# Side-chain swaps in a nanobody against a Uma2 family endonuclease

The target is a Uma2 family endonuclease from an unclassified Streptomyces.

Target sequence: MISRATGLRVEVLGGSLVLSRTDCATRAEVVRRLAATLPAECGVPVAMPMDPDDFAVPDLVVRREGGGPEIALVVEVVARQEKAREMVQKNDWYAVACVSALLVVDPRHGTWMLGTRPRDGRYGETRAGRYGQDIPLPAPLSRSLSTSGLPRYGA

Starting nanobody, numbered sequentially along the chain: QVQLQESGGGSVQPGGSLTLSCAASGYTRGQLLYGWFRQAPGKENEGVAAITSNGDFTTYADSVKGRFTISRDNAKDTVYLRMNSLKPEDTAIYYCASSRWFDYLGLDYDYWGQGTQVTVSS

Predicted complex (target, then binder):
Amino acid sequence: MISRATGLRVEVLGGSLVLSRTDCATRAEVVRRLAATLPAECGVPVAMPMDPDDFAVPDLVVRREGGGPEIALVVEVVARQEKAREMVQKNDWYAVACVSALLVVDPRHGTWMLGTRPRDGRYGETRAGRYGQDIPLPAPLSRSLSTSGLPRYGA
Amino acid sequence: QVQLQESGGGSVQPGGSLTLSCAASGYTRGQLLYGWFRQAPGKENEGVAAITSNGDFTTYADSVKGRFTISRDNAKDTVYLRMNSLKPEDTAIYYCASSRWFDYLGLDYDYWGQGTQVTVSS
């Protein structure tokens, strides 16, 4: 996408244009390390079903086997300046879009959250943990994802 | 809307113990994180402990690790802070808070209680 060439990510969430920076070195390193261990694509837009003009651009997308458009996992890496309200709104956006699994990695705290079973506009099941604890990825991936050595934002 | 009410505060001597309770009411089903915070006179509010609503993850400020334990009773929508080996520097108003997100010991929580006083003095 043109936004990655300029260091800006462009999204339309609930009809609102959202711009964010993607060029922070620590954030980019987290994305790169996760991409090395997942069959993931960067910069792939995820459209809201029934509203293709409403879309997110997660840091990583893992598709279901078979090469179709269905998504097995979305990965979001939290920006240094991200606020809880913004994270809740985006988290709910993915649940409304019926993305079956969402992994949020937070270098601010050295933590992660895995949301599954989207239902009624929210993820019905959530797991949280620290860097150093493996993330139990659901089917179809069905494997542990290491978080060892992931960097944090500096003080 | 979530409403939080703390109880169990009081005065104790150094080395003593107290358990604080936080009763949550209203629409609590969406809350993912509960925290205990404290504010001593003339100081900034600070995170003490946090627990996920399903109980799978807890974290503590370094100053209270090994002395304080956060826990939650899902059936009663109640969060507890068991405080052992209390020191004069633990004197503060203690607040319960809840959130739909995971700010842990940070202050970005949605709902806050009224606070309960804990005083540790000889």
């Amino acid at each position: 996408m043109i936004s990655r060439a300029t260091g800006l990510r462009v999204e339309v969430l609930g009809g609102s244009l959202v711009l964010s920076r993607t060029d922070c070195a620590t954030r980019a390193e987290v994305v790169r390390r996760l991409a090395a261990t997942l069959p993931a694509e960067c910069g792939v837009p995820v459209a809201m079903p029934m509203d293709p003009d409403d879309f997110a651009v997660p840091d990583l997308v893992v598709r279901r086997e078979g090469g179709g458009p269905e998504i097995a996992l979305v990965v979001e890496v939290v920006a240094r300046q991200e606020k809880a309200r913004e994270m809740v709104q985006k988290n709910d956006w993915y649940a409304v879009a019926c993305v079956s699994a969402l992994l949020v990695v937070d270098p601010r705290h050295g933590t992660w959250m895995l949301g599954t079973r989207p239902r009624d506009g929210r993820y019905g099941e959530t797991r949280a943990g620290r860097y150093g604890q493996d993330i139990p990825l659901p089917a179809p991936l069905s494997r542990s994802l290491s978080t060892s050595g992931l960097p944090r934002y500096g003080a | 809307q979530v409403q939080l009410q703390e109880s169990g505060g009081g005065s104790v001597q150094p080395g003593g113990s107290l358990t604080l309770s936080c009763a949550a009411s209203g629409y609590t089903r969406g809350q993912l994180l509960y925290g205990w915070f404290r504010q001593a006179p003339g100081k900034e509010n600070e995170g003490v402990a946090a627990i996920t609503s399903n109980g799978d993850f807890t974290t503590y400020a370094d100053s209270v690790k090994g002395r304080f334990t956060i826990s939650r009773d899902n059936a009663k929508d109640t969060v507890y802070l068991r405080m052992n080996s209390l020191k004069p520097e633990d004197t503060a108003i203690y607040y319960c808070a809840s959130s739909r997100w995971f700010d842990y010991l940070g202050l970005d929580y949605d709902y806050w209680g009224q606070g309960t006083q804990v005083t540790v003095s000889s």

Every structure and outcome here is a computed prediction, and none has been tested in the lab.

1. Problem: Would the binder bind better or worse after F57W? Solution: Far worse, the prediction says. In the binder's CDR2, F57 rests against target strand residues G129 and R130. With tryptophan, the binder has no reliable placement, so the larger ring may not fit there.

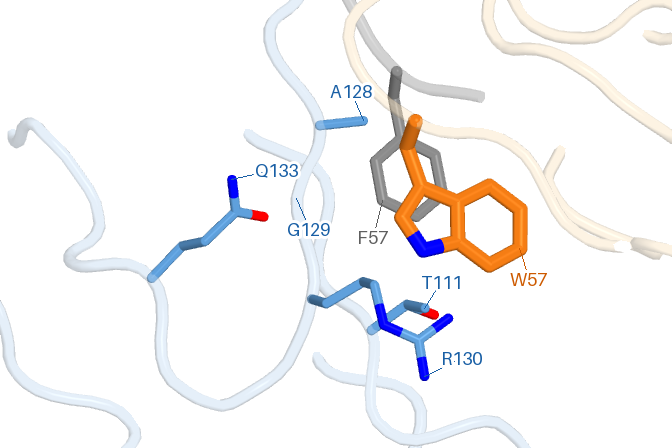
F57W near target T111, A128, G129, R130 and Q133, with the old side chain gray, the new one orange and target residues blue. Throughout, dashed lines are the polar contacts of just the one model drawn; the text follows the consensus of the predictions, so the two can differ.

2. Problem: Is W101L likely to reinforce the interaction? Solution: No, it is expected to undermine it badly. W101 in CDR3 touches target A84, M87, V88 and N91 on a helix, plus strand residues V104 and M113. Leucine probably cannot span this mostly hydrophobic patch, and no convincing complex emerges.

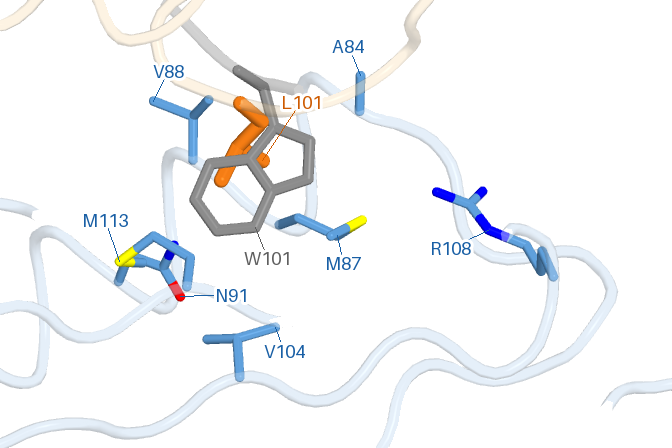
W101L among target A84, M87, V88, N91, V104, R108 and M113.

3. Problem: Is the D103Y mutant going to bind the target worse? Solution: Yes, predicted binding is much worse. D103 in CDR3 forms a salt bridge with target loop residue R108. Tyrosine removes the charge and adds bulk, either of which could explain why the binder's position becomes uncertain.

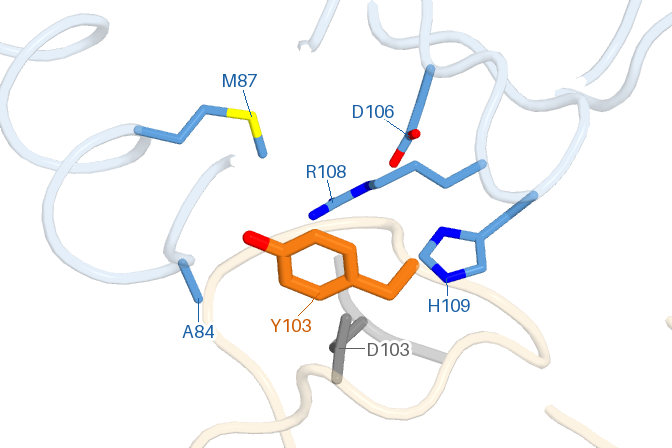
D103Y near target D106, R108 and H109.

4. Problem: Would binding be better or worse after T58S? Solution: Better, as modelled. This CDR2 residue hydrogen-bonds to target R130 through its backbone, so the bond survives losing a methyl group. Binder D56 gains packing against target A128, while binder T59 loses its hydrogen bond to R130. Perhaps serine lets the loop settle differently. This mutant becomes the working design.

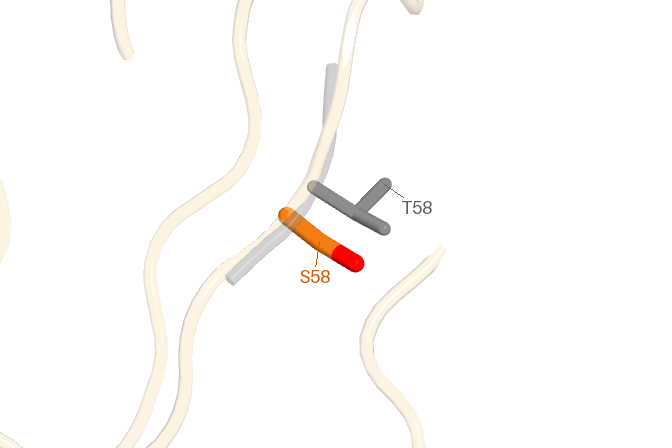
T58S, with no target residue close enough to draw.

5. Problem: Is F102L likely to strengthen the interaction? Solution: No, the prediction is far weaker. In the working design, F102 in CDR3 lies across target strand residues M113, T126 and A128. Leucine keeps only M113. Binder W101 also gains target V78 but loses N91 and M113, suggesting that the phenyl ring helps position its neighbour.

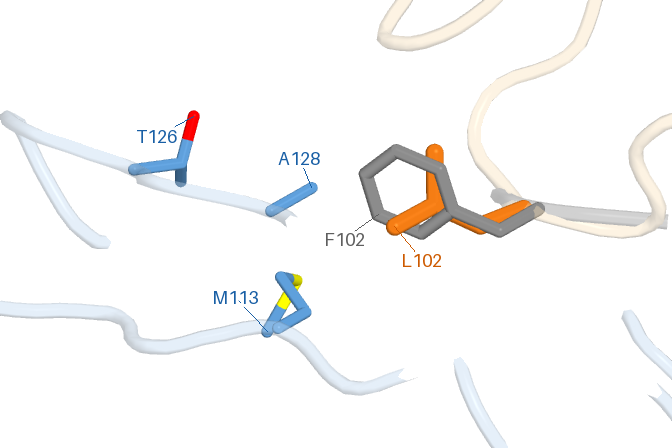
F102L beside target M113, T126 and A128.

6. Problem: Is the R29L mutant going to bind worse? Solution: Yes, it is predicted to. Neither residue makes a lasting target contact from this CDR1 position, yet binder D56 and F57 both lose their packing against target A128. The effect seems indirect, and the contacts do not show how it arises.

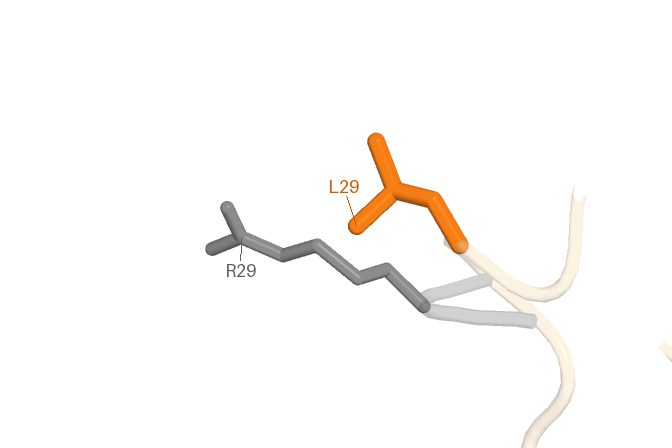
R29L, with no target residue within drawing range.

7. Problem: Would the binder do better or worse with Q31I? Solution: Better, by prediction. This CDR1 position has no steady hold on the target before or after. Elsewhere, binder Y27 gains a hydrogen bond to target R122, binder D103 gains hydrogen bonding to target H109, and binder R100 no longer sits near the like charge of R122. Isoleucine may act by adjusting the loops. Q31I joins T58S in the working design.

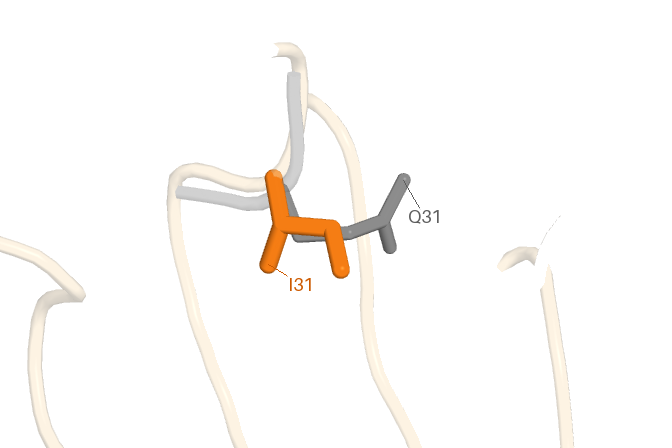
Q31I, with no target residue near enough to show.

8. Problem: Is F102L likely to reinforce the interaction with Q31I in place? Solution: No, modelled binding drops sharply. Leucine again holds target M113 but gives up T126 and A128. Binder R29 picks up contacts, including a salt bridge to target D120, but these apparently cannot compensate, and binder Y27 loses its bond to target R122.

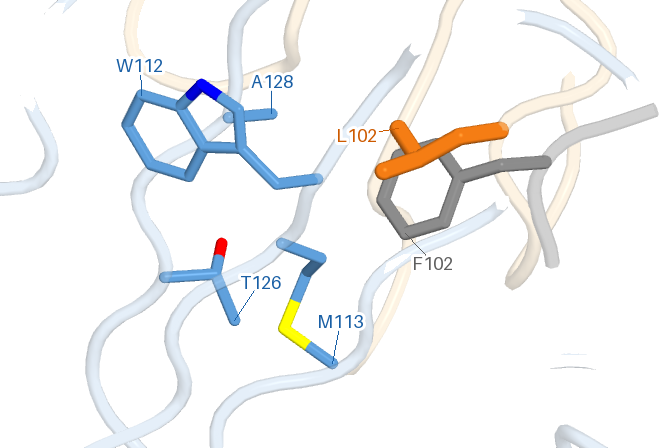
F102L near target W112, M113, T126 and A128.

9. Problem: Is the F57P mutant going to bind worse? Solution: Yes, far worse in the prediction, with no dependable binding pose. Binder F57 now covers target A128, G129 and R130. Proline removes that aromatic surface and constrains the backbone, and both may matter.

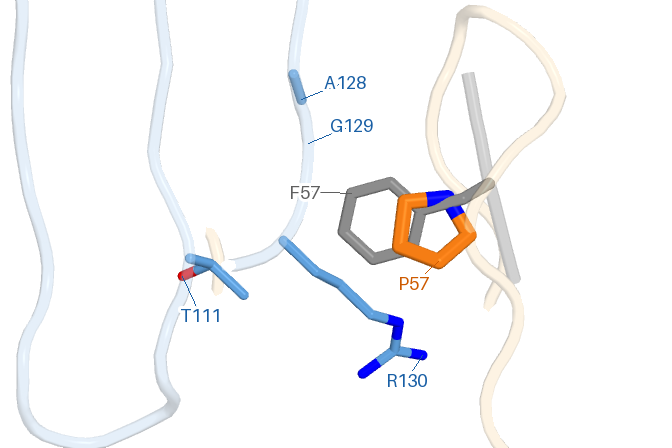
F57P beside target T111, A128, G129 and R130.

10. Problem: Would binding be better or worse after T59V? Solution: Neither, it is expected to be similar. Threonine and the similarly shaped valine both only graze target R130 from CDR2. Binder D103 loses a hydrogen bond to target H109 at no evident cost. The working design keeps T59.

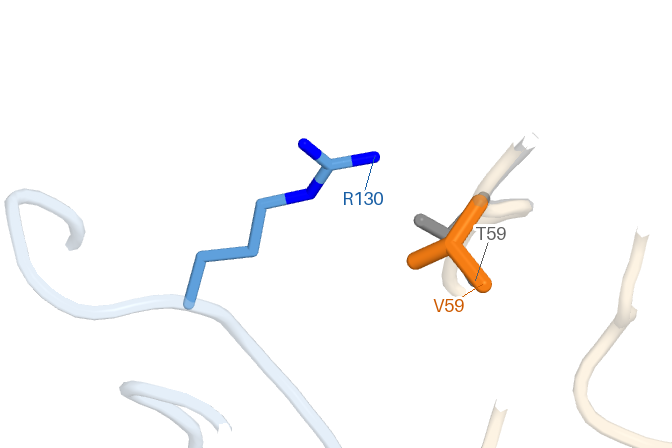
T59V next to target R130.

11. Problem: Is F102P likely to strengthen the interaction? Solution: No, it is predicted to weaken it severely. The binder loses the ring that covers target M113, T126 and A128, and cannot be placed with confidence. Proline probably lacks the reach and may also distort CDR3.

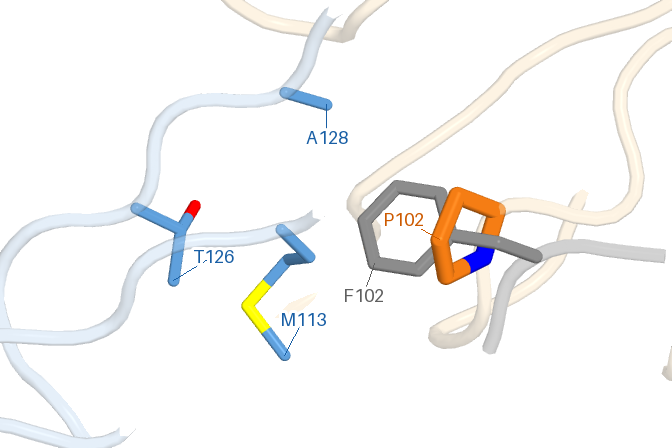
F102P with target M113, T126 and A128.

12. Problem: Is the G30R mutant going to bind worse? Solution: No, predicted binding is better. G30 in CDR1 only brushes target R122, whereas arginine forms a salt bridge with target helix residue D92. That pairing seems to outweigh bringing a positive charge near R122. The working design takes on G30R.

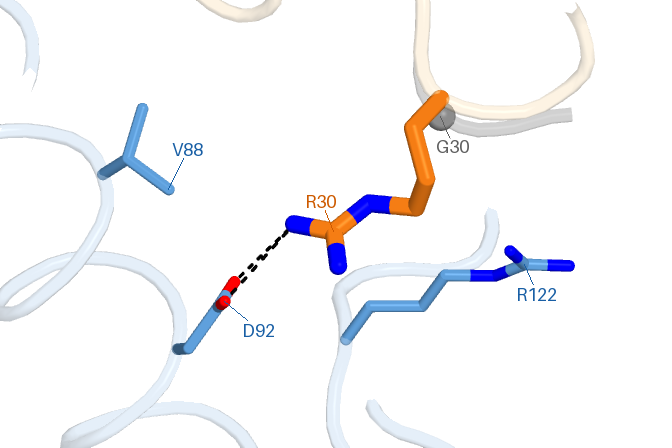
G30R near target V88, D92 and R122.

13. Problem: Would the binder bind better or worse after D56P? Solution: Much worse, as computed. D56 in CDR2 leans on target A128 and hydrogen-bonds to its backbone. Proline's side chain cannot make such a bond and may bend the loop, which could explain why no trustworthy pose appears.

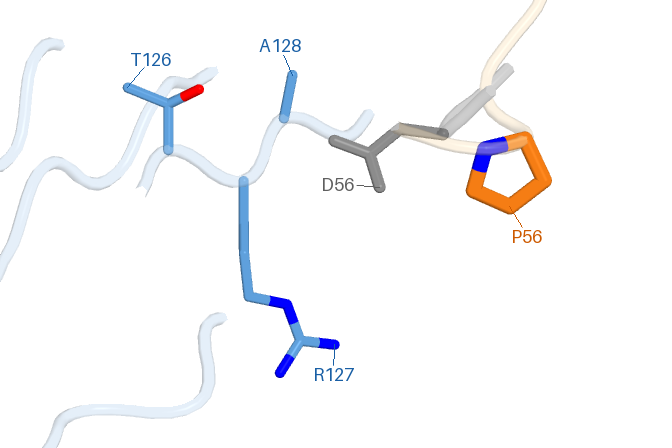
D56P beside target T126, R127 and A128.

14. Problem: Is F57S likely to reinforce the interaction? Solution: No, a large loss is predicted. Serine only skims target A128, G129 and R130, where phenylalanine sits snugly, and binder D56 loses its packing on A128. A small polar group seems unable to replace the ring's broad face.

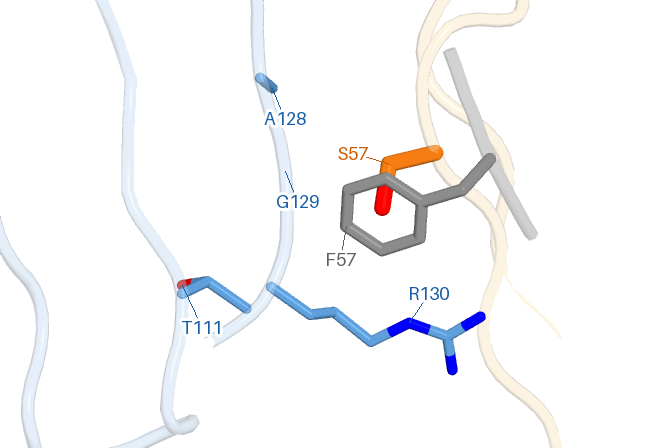
F57S near target T111, A128, G129 and R130.

15. Problem: Is the Y104R mutant going to bind worse? Solution: Yes, it is expected to be far worse. Y104 in CDR3 lies against target H109 and T111, and with arginine the complex is uncertain. A flexible, charged chain is probably a poor substitute for a flat ring here.

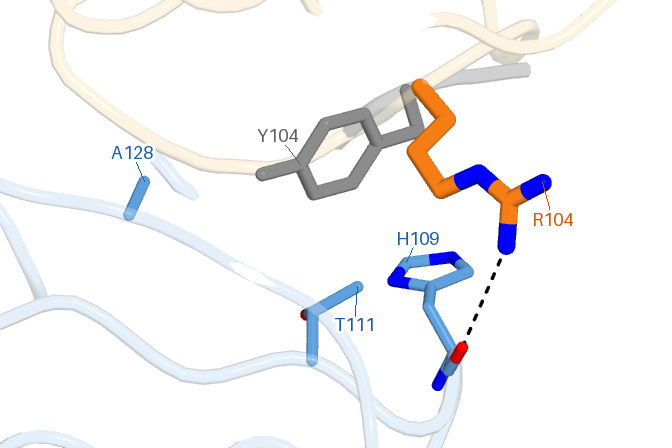
Y104R with target H109, T111 and A128.

16. Problem: Would binding be better or worse after D108F? Solution: Far worse in the prediction, which finds no secure placement. Binder D108 in CDR3 nestles against target helix residue A84 and hydrogen-bonds to its backbone. A phenyl ring cannot form that bond and may crowd the helix.

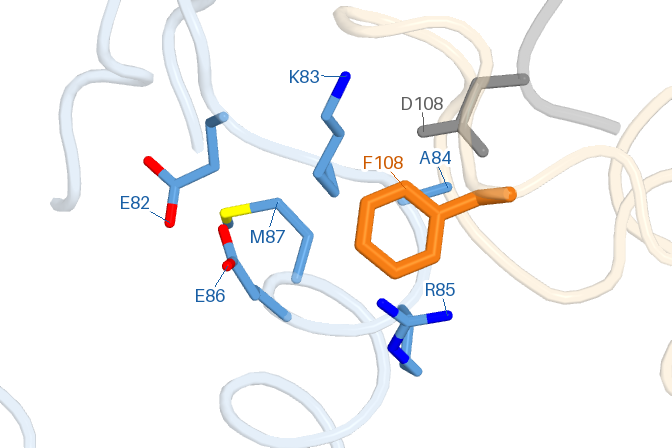
D108F laid onto the earlier design's pose, near target K83, A84, R85 and M87.

17. Problem: Is F102I likely to strengthen the interaction? Solution: No, modelled binding falls steeply, and the binder's position is unresolved. Isoleucine is hydrophobic, but its branched shape probably cannot cover target M113, T126 and A128 as the ring does.

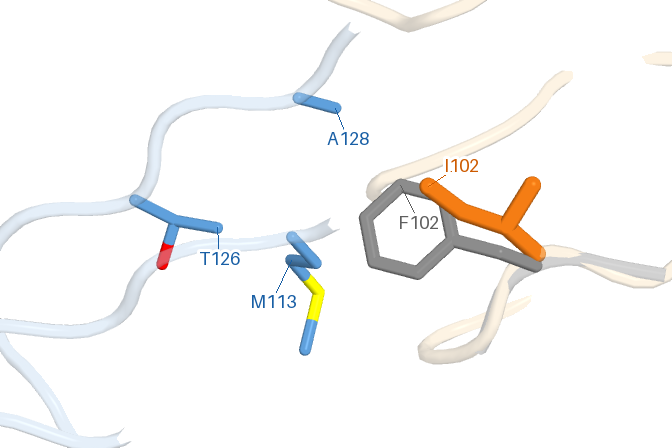
F102I beside target M113, T126 and A128.

The best design overall is G30R/Q31I/T58S, which has a confidently modelled interface and is predicted to bind far better than the starting nanobody.

Final sequence: QVQLQESGGGSVQPGGSLTLSCAASGYTRRILLYGWFRQAPGKENEGVAAITSNGDFSTYADSVKGRFTISRDNAKDTVYLRMNSLKPEDTAIYYCASSRWFDYLGLDYDYWGQGTQVTVSS

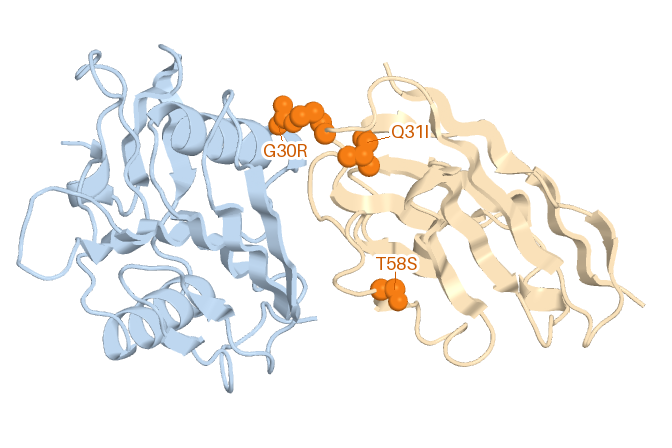
The final complex, with the target pale blue, the binder pale orange and the side chains changed by G30R/Q31I/T58S as orange spheres.

Against this target, the predictions favor an interface carried by aromatic rings in CDR2 and CDR3. Binder W101 spans the patch around target M87, V88 and M113. Binder F102 and F57 cover the target strand running from T126 to R130, and binder Y104 meets target H109 and T111. Shape appears to matter alongside hydrophobicity: leucine and isoleucine both fall well short of F102, and F57 beats larger and smaller replacements.

Around those rings, the predictions favor polar residues with specific partners. The binder's aspartates D56, D103 and D108 pair with the target's A128 backbone, R108 side chain and A84 backbone, respectively, and an arginine at binder position 30 reaches target D92. Serine at 58 and isoleucine at 31 are also preferred, apparently for their effect on other binder residues.

The swaps to avoid are those that remove an interface ring, replace a bonded aspartate with a bulky aromatic, or put proline at a contact position. The predicted gains all come where the original side chain does little at the interface, although R29L shows that such positions are not always free to change.